# Substitutions in a nanobody designed against FliT

The target was the flagellar protein FliT from Clostridia.

Target sequence: MDTGLMGITLNLQKKYNKVNELQDVTKQMADTLQRNDLYSFRLLLKMRTEVMFEIENLNYAQEEMLKDLPEQEQTLARGALSMEAEEKQLNSSDLQRMNDIYQKIKRSLQNTIHYDKAINLKVAGNNSFYKN

Starting nanobody, numbered sequentially rather than by an antibody scheme: DVQLVESGGGLVQAGGSLRLSCAASGFTISDYAMYWGRQAPGKGREWVSGITVGLDITAYASSVKGRFTISRDNAKNTLYLQMNNLKPEDTALYYCARFDLGRPRLSSYWGQGTQVTVSS

Here is the predicted structure of the unmutated complex.
Amino acid sequence: MDTGLMGITLNLQKKYNKVNELQDVTKQMADTLQRNDLYSFRLLLKMRTEVMFEIENLNYAQEEMLKDLPEQEQTLARGALSMEAEEKQLNSSDLQRMNDIYQKIKRSLQNTIHYDKAINLKVAGNNSFYKN
Amino acid sequence: DVQLVESGGGLVQAGGSLRLSCAASGFTISDYAMYWGRQAPGKGREWVSGITVGLDITAYASSVKGRFTISRDNAKNTLYLQMNNLKPEDTALYYCARFDLGRPRLSSYWGQGTQVTVSS
């Protein structure tokens, strides 16, 4: 049993939960703009920014855990944290679980981008980087 | 290619002011939500302030609201943090960051930081 990979997996699960919070808050922000509720929008903006910072702390913790792994194991773990990881690279149940959670995180972020684009178009007009 | 370089830190007496700068290269600063964070010795990282895309809607941690102001100058591609009425508890390494929903590692888009030390 590899306790180093278990710590990273638990950290990824925490990140998945926080990324889902980010999606929910971003969706609520879009809803408040549709009904012109700018007071709620500003409160949700603060909440979203705090969730974003929590996600970054989890990213930092992940990197520290990766650096603490033996070199060969670190290489395998970093490979598992990829959308393009092949099944032969995921040669243990721990690596497969890490990749599964990573893919769920990425899918949740893609859904969040959908809501974020709606917000940016309405708030920023022609200055939104999503407009093009 | 993305690079963020913080500057403007230093030693200052309590009650004093500093303005931090975050010069961005490799991307257009107005296209992203940006924020400032800090880390005091022996403590975890703390969110300080953020600014949205477009309308520049700003948010602040309660510990700094009313004293700190986040802003950006799109012509200079630079993010700022004006810090007034500094307190010893504001002593920390300050860093800026770009939030990027499409990138896997948000931490890869922040600088090395600039040290702020507030003496009593």

All structures and all effects on binding were predicted by computation, not measured.

1. With Y32->W + F99->L, computed binding went down from that of the starting design. In the nanobody's CDR3, F99 had rested against target M52, whereas Y32 in CDR1 had no consistent partner. The variant could not be placed reliably on the target, so its contacts were unknown. Leucine may have filled the space beside the methionine less well than an aromatic ring, but the bulky tryptophan could also have been responsible. The starting design was kept.

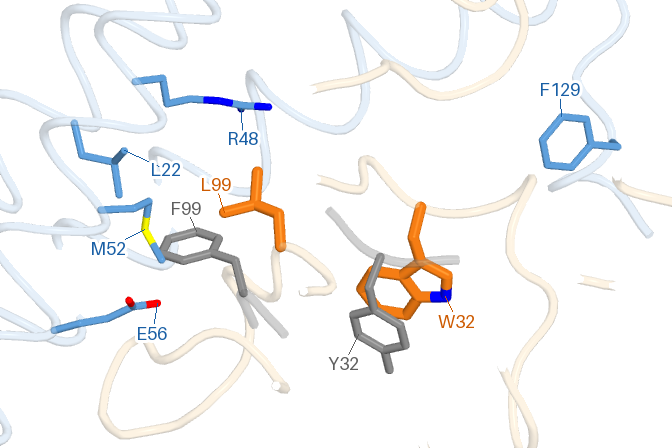
Y32->W + F99->L near target L22, R48, M52, E56 and F129, with old side chains in gray, new ones in orange and target residues in blue. Here and below, any dashes link polar atoms that lie close in one sampled model; a bond that most other predictions lack is treated as absent in the text.

2. D31->S + L101->I also lowered computed binding and was not retained. Position 31 in CDR1 made no lasting contact as either residue. L101 in CDR3 had fitted against target L22, T112, I113 and D116, but isoleucine reached only T112 and D116, and framework W110 lost its packing with target E56. Isoleucine is as large as leucine but branches nearer the backbone, which suggested that this partly hydrophobic site was sensitive to shape.

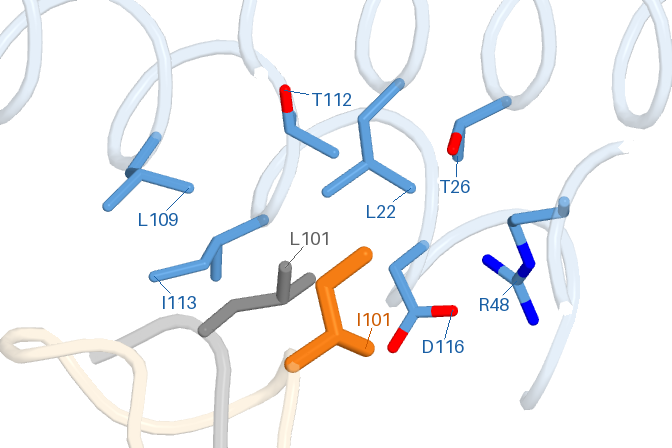
L101->I among target L22, T112, I113 and D116.

3. After V53->A + R105->Q, computed binding was essentially unchanged. Shortening CDR2 residue 53 exchanged packing against target N120 for a glancing contact with V123. In CDR3, R105 had only grazed target N59, and glutamine lay just as loosely by target Y102 and K106. Framework R45 gained a backbone hydrogen bond to target N57. These small gains and losses may have cancelled, and the starting design remained the best design so far.

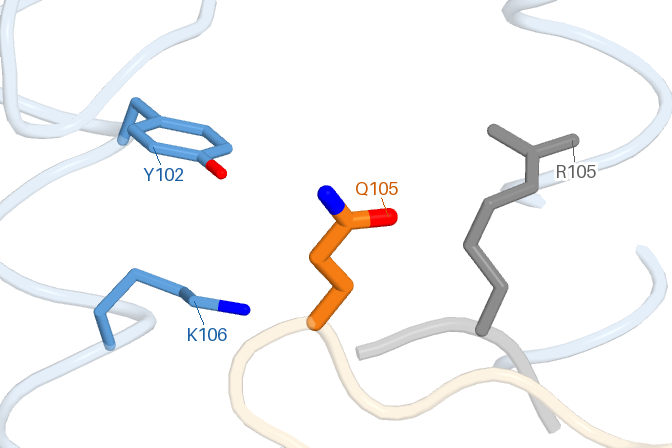
R105->Q beside target Y102 and K106, with the earlier nanobody superimposed on the new pose.

4. Under T58->Q + F99->I, computed binding fell, and the pair was discarded. T58 in CDR2 had no regular contact to lose, while F99 had lain against target M52. No dependable arrangement of the complex emerged for the variant. As in trial 1, an aliphatic residue had replaced the ring at position 99, pointing to a role for phenylalanine in seating CDR3, although neither trial changed it alone.

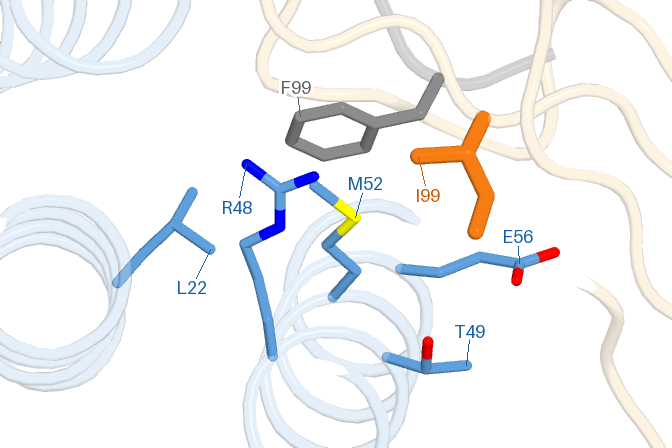
F99->I near target L22, R48, T49, M52 and E56.

5. P104->G + R105->E sent computed binding up. In CDR3, P104 had made no stable contact, whereas glycine formed backbone hydrogen bonds to target K106 and Q110. The faint contact of R105 with target N59 gave way to a glutamate that lay against target K106 and formed a salt bridge with it. Elsewhere, nanobody Y35 gained packing with target M52, F99 with target F53, and R45 a backbone hydrogen bond to target N57. Removing proline's rigid ring probably let the loop approach the helix, while the charge reversal complemented the lysine; their shares could not be separated. This variant became the best design so far.

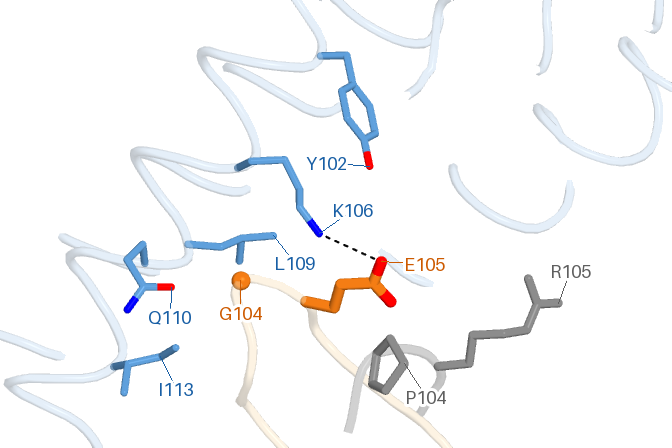
P104->G + R105->E near target K106, L109, Q110 and I113, with the earlier nanobody overlaid on the new pose.

6. D31->S + L55->I left computed binding about level with the best design so far. Serine turned a marginal contact with target N127 into a hydrogen bond to its backbone, and isoleucine in CDR2 sat more closely against target V123 than leucine had. Nanobody E105 also gained a salt bridge with target K15. These apparently favorable contacts did not explain the flat result, and the pair was not carried forward.

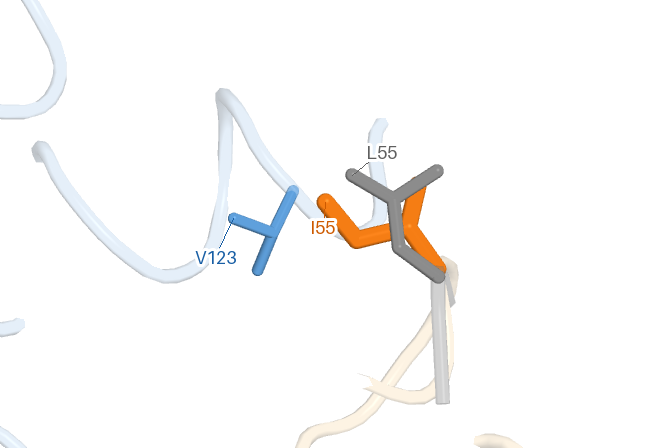
L55->I next to target V123.

7. With I57->F + F99->Y, computed binding dropped sharply. Phenylalanine at CDR2 position 57 still met target F41 and R42, as isoleucine had. F99, however, had spanned target M52, F53 and E56, and tyrosine kept only M52. The nanobody shifted, gaining contacts with target Y60 and L109 while its Y35 left target T49 and M52 and its W47 left target K46. A larger residue at 57, a hydroxyl in the largely nonpolar surroundings of 99, or both may have displaced the binding face. Neither substitution was kept.

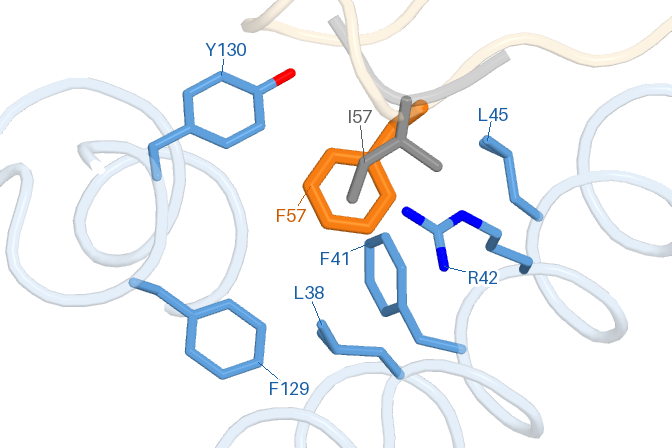
I57->F near target L38, F41, R42 and L45.

8. I57->E + R103->Q brought computed binding down and was dropped. Glutamate lost the packing of I57 against target F41 and R42 and found no steady partner, not even that arginine. In CDR3, R103 had skimmed target K106, Q110 and I113, and glutamine skimmed only I113. The nanobody moved, and its A59 parted from target K46. The loss of hydrophobic contact at position 57 seemed the likelier cause, since residue 103 had been only loosely engaged.

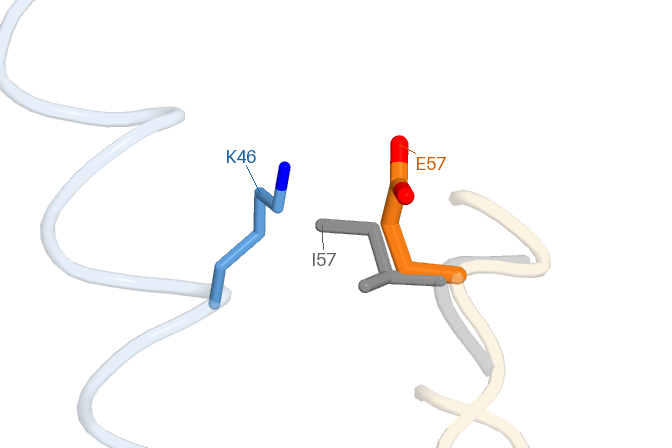
I57->E and target K46, with the earlier nanobody superimposed on the new pose.

9. For T58->Q + F99->Y, computed binding declined, leaving the best design so far in place. Residue 58 lost only a light touch on target R42. Tyrosine at 99 again retained target M52 but not F53 or E56. Although framework R45 gained a hydrogen bond and packing with target Y60, nanobody I57, A59 and W110 lost contact with target F41, K46 and F53, respectively. The resemblance to trial 7 suggested that an aromatic ring was not sufficient and that the hydroxyl was poorly accommodated. T58->Q, also present in trial 4, could not be excluded as a cause.

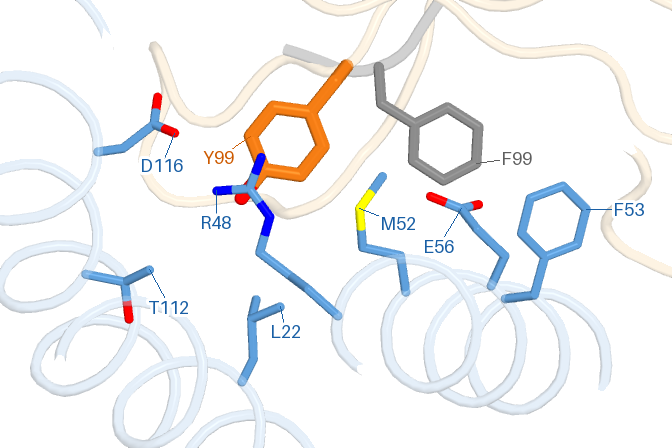
F99->Y among target L22, R48, M52, F53 and E56.

10. V53->P + I57->V made no appreciable difference to computed binding. Within CDR2, residue 53 moved its packing from target A124 to V123, and residue 57 from target F41 and R42 to R42 and L45. Both new side chains were compact and nonpolar, which may explain why they found comparable contacts; valine also preserves the branching of isoleucine. The variant was not adopted.

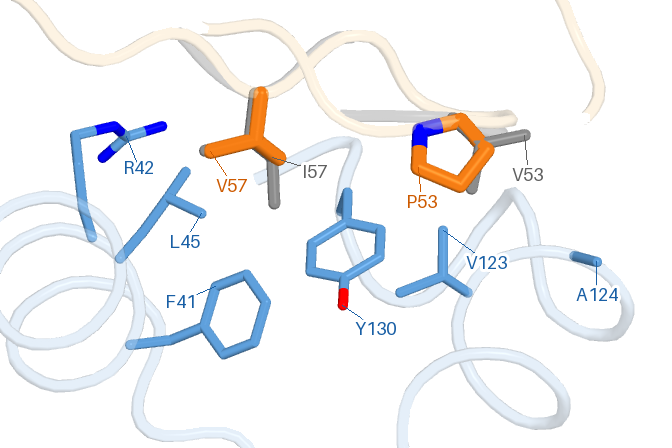
V53->P + I57->V near target F41, R42, L45, V123 and A124.

11. Following D31->Q + G102->W, computed binding held steady. Glutamine gave up the slight contact of D31 with target N127. In CDR3, G102 had brushed target I113 and Y130, and the much larger tryptophan merely brushed I113, while nanobody T52 gained packing with target F41. Position 102 apparently had room for bulk but little use for it, and the best design so far stayed the same.

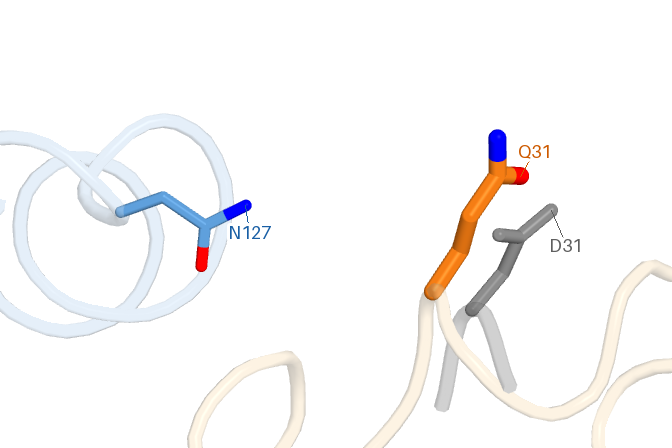
D31->Q beside target N127.

12. D31->L + G54->F drove computed binding far down. Leucine made only weak contacts with target N120 and N127, much as aspartate had with N127. G54 in CDR2 had lain lightly against target V123 and A124; phenylalanine packed against V123, while nanobody Y35 lost target M52. These changes did not account for so large a fall. Glycine may have permitted a tight turn or close approach that phenylalanine could not, but the substitutions were not tested separately. Both were discarded.

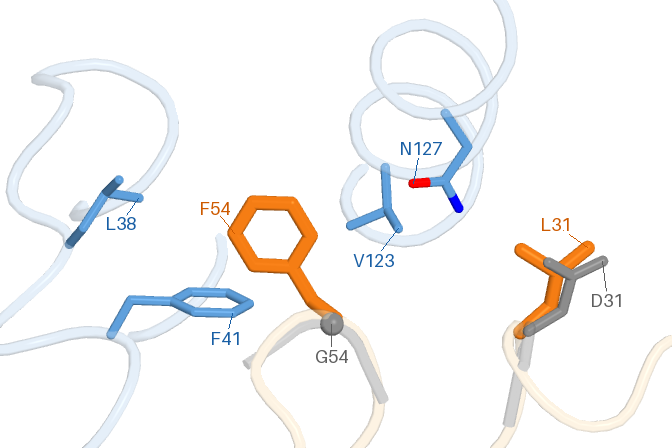
D31->L + G54->F near target L38, F41, V123 and N127, with the earlier nanobody overlaid on the new pose.

13. With T52->S + L106->G, computed binding stayed roughly where it was. Residue 52 in CDR2 switched from target L45 to F41. In CDR3, the packing of L106 against target M52 and I55 was replaced by a backbone hydrogen bond to target N59. Nanobody F99 and L101 gained contact with target L22, and R45 with target F53, whereas Y35 lost target T49, F99 lost target F53, and R45 lost its hydrogen bond to target N57. The rearrangement seemed to compensate for the missing leucine without adding anything, and the pair was not kept.

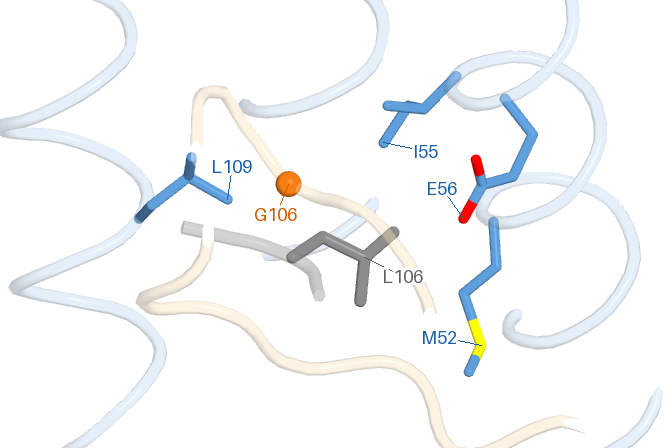
L106->G near target M52, I55, E56 and L109.

14. D31->S + V53->A raised computed binding. Where D31 had scarcely reached target N127, serine hydrogen-bonded to its backbone, lay against target F129 and formed a main-chain hydrogen bond with the F129 backbone. Alanine exchanged the packing of V53 against target A124 for light contacts with N120, V123 and A124. Nanobody D100 gained target F129, T52 gained target F41, and E105 added a salt bridge with target K15, although Y35 lost target M52. Each substitution had appeared with other partners without benefit (trials 2, 3 and 6), so the two smaller side chains may have acted together to let the target loop settle against CDR1. This became the best design so far.

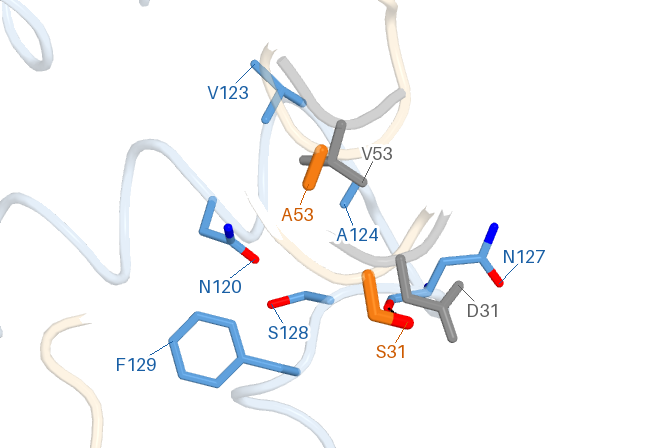
D31->S + V53->A beside target N120, V123, A124, N127, S128 and F129.

15. After T52->D + A53->S, computed binding went down. T52 had nestled against target F41 and L45, but aspartate only grazed target L45 and V123. Serine at 53 kept the same light contacts as alanine. Nanobody S31 lost its packing and main-chain hydrogen bond with target F129, and L55 lost its main-chain hydrogen bond with target V123. A carboxylate is costly to bury beside hydrophobic residues and plausibly loosened this whole edge of the interface. The pair was not retained.

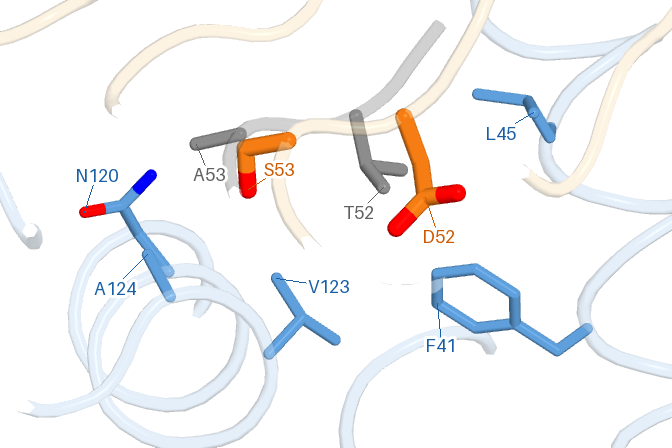
T52->D + A53->S near target F41, L45, N120, V123 and A124.

The best design overall came from trial 14 and carried D31->S + V53->A + P104->G + R105->E. Its computed binding was far above that of the starting design, and its interface was predicted with confidence.

Final sequence: DVQLVESGGGLVQAGGSLRLSCAASGFTISSYAMYWGRQAPGKGREWVSGITAGLDITAYASSVKGRFTISRDNAKNTLYLQMNNLKPEDTALYYCARFDLGRGELSSYWGQGTQVTVSS

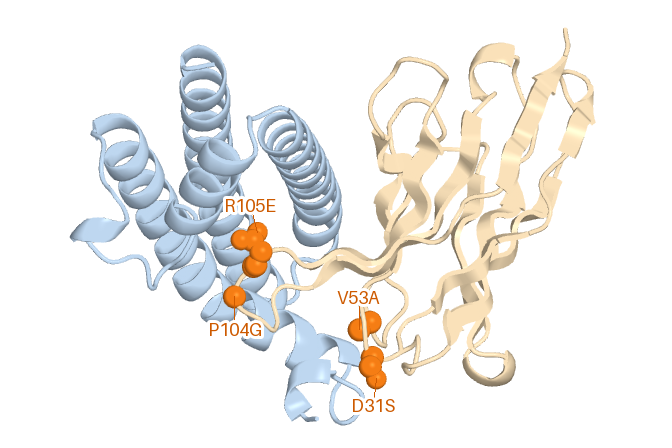
The whole final complex, with the target in pale blue, the nanobody in pale orange and the side chains that differ from the start as orange spheres.

Against FliT, the predictions favored an aromatic and hydrophobic core, with nanobody Y35, W47, F99 and W110 gathered around target F53 and its helical neighbors. They preferred phenylalanine at 99, leucine at 101 against target L22 and D116, and compact, uncharged residues facing target F41, R42 and L45: threonine or serine at 52, and isoleucine or valine at 57. Around this core, they favored two pairs. Glycine at 104 with glutamate at 105 supplied backbone hydrogen bonding and a negative charge for target K15 and K106, while serine at 31 with alanine at 53 accompanied hydrogen bonding to the target loop at N127 and F129.

The predictions argued against leucine, isoleucine or tyrosine at nanobody position 99, isoleucine at 101, acidic residues at 52 or 57, and phenylalanine at 54 or 57. Because every trial changed two residues, each of these single-position preferences remained an inference.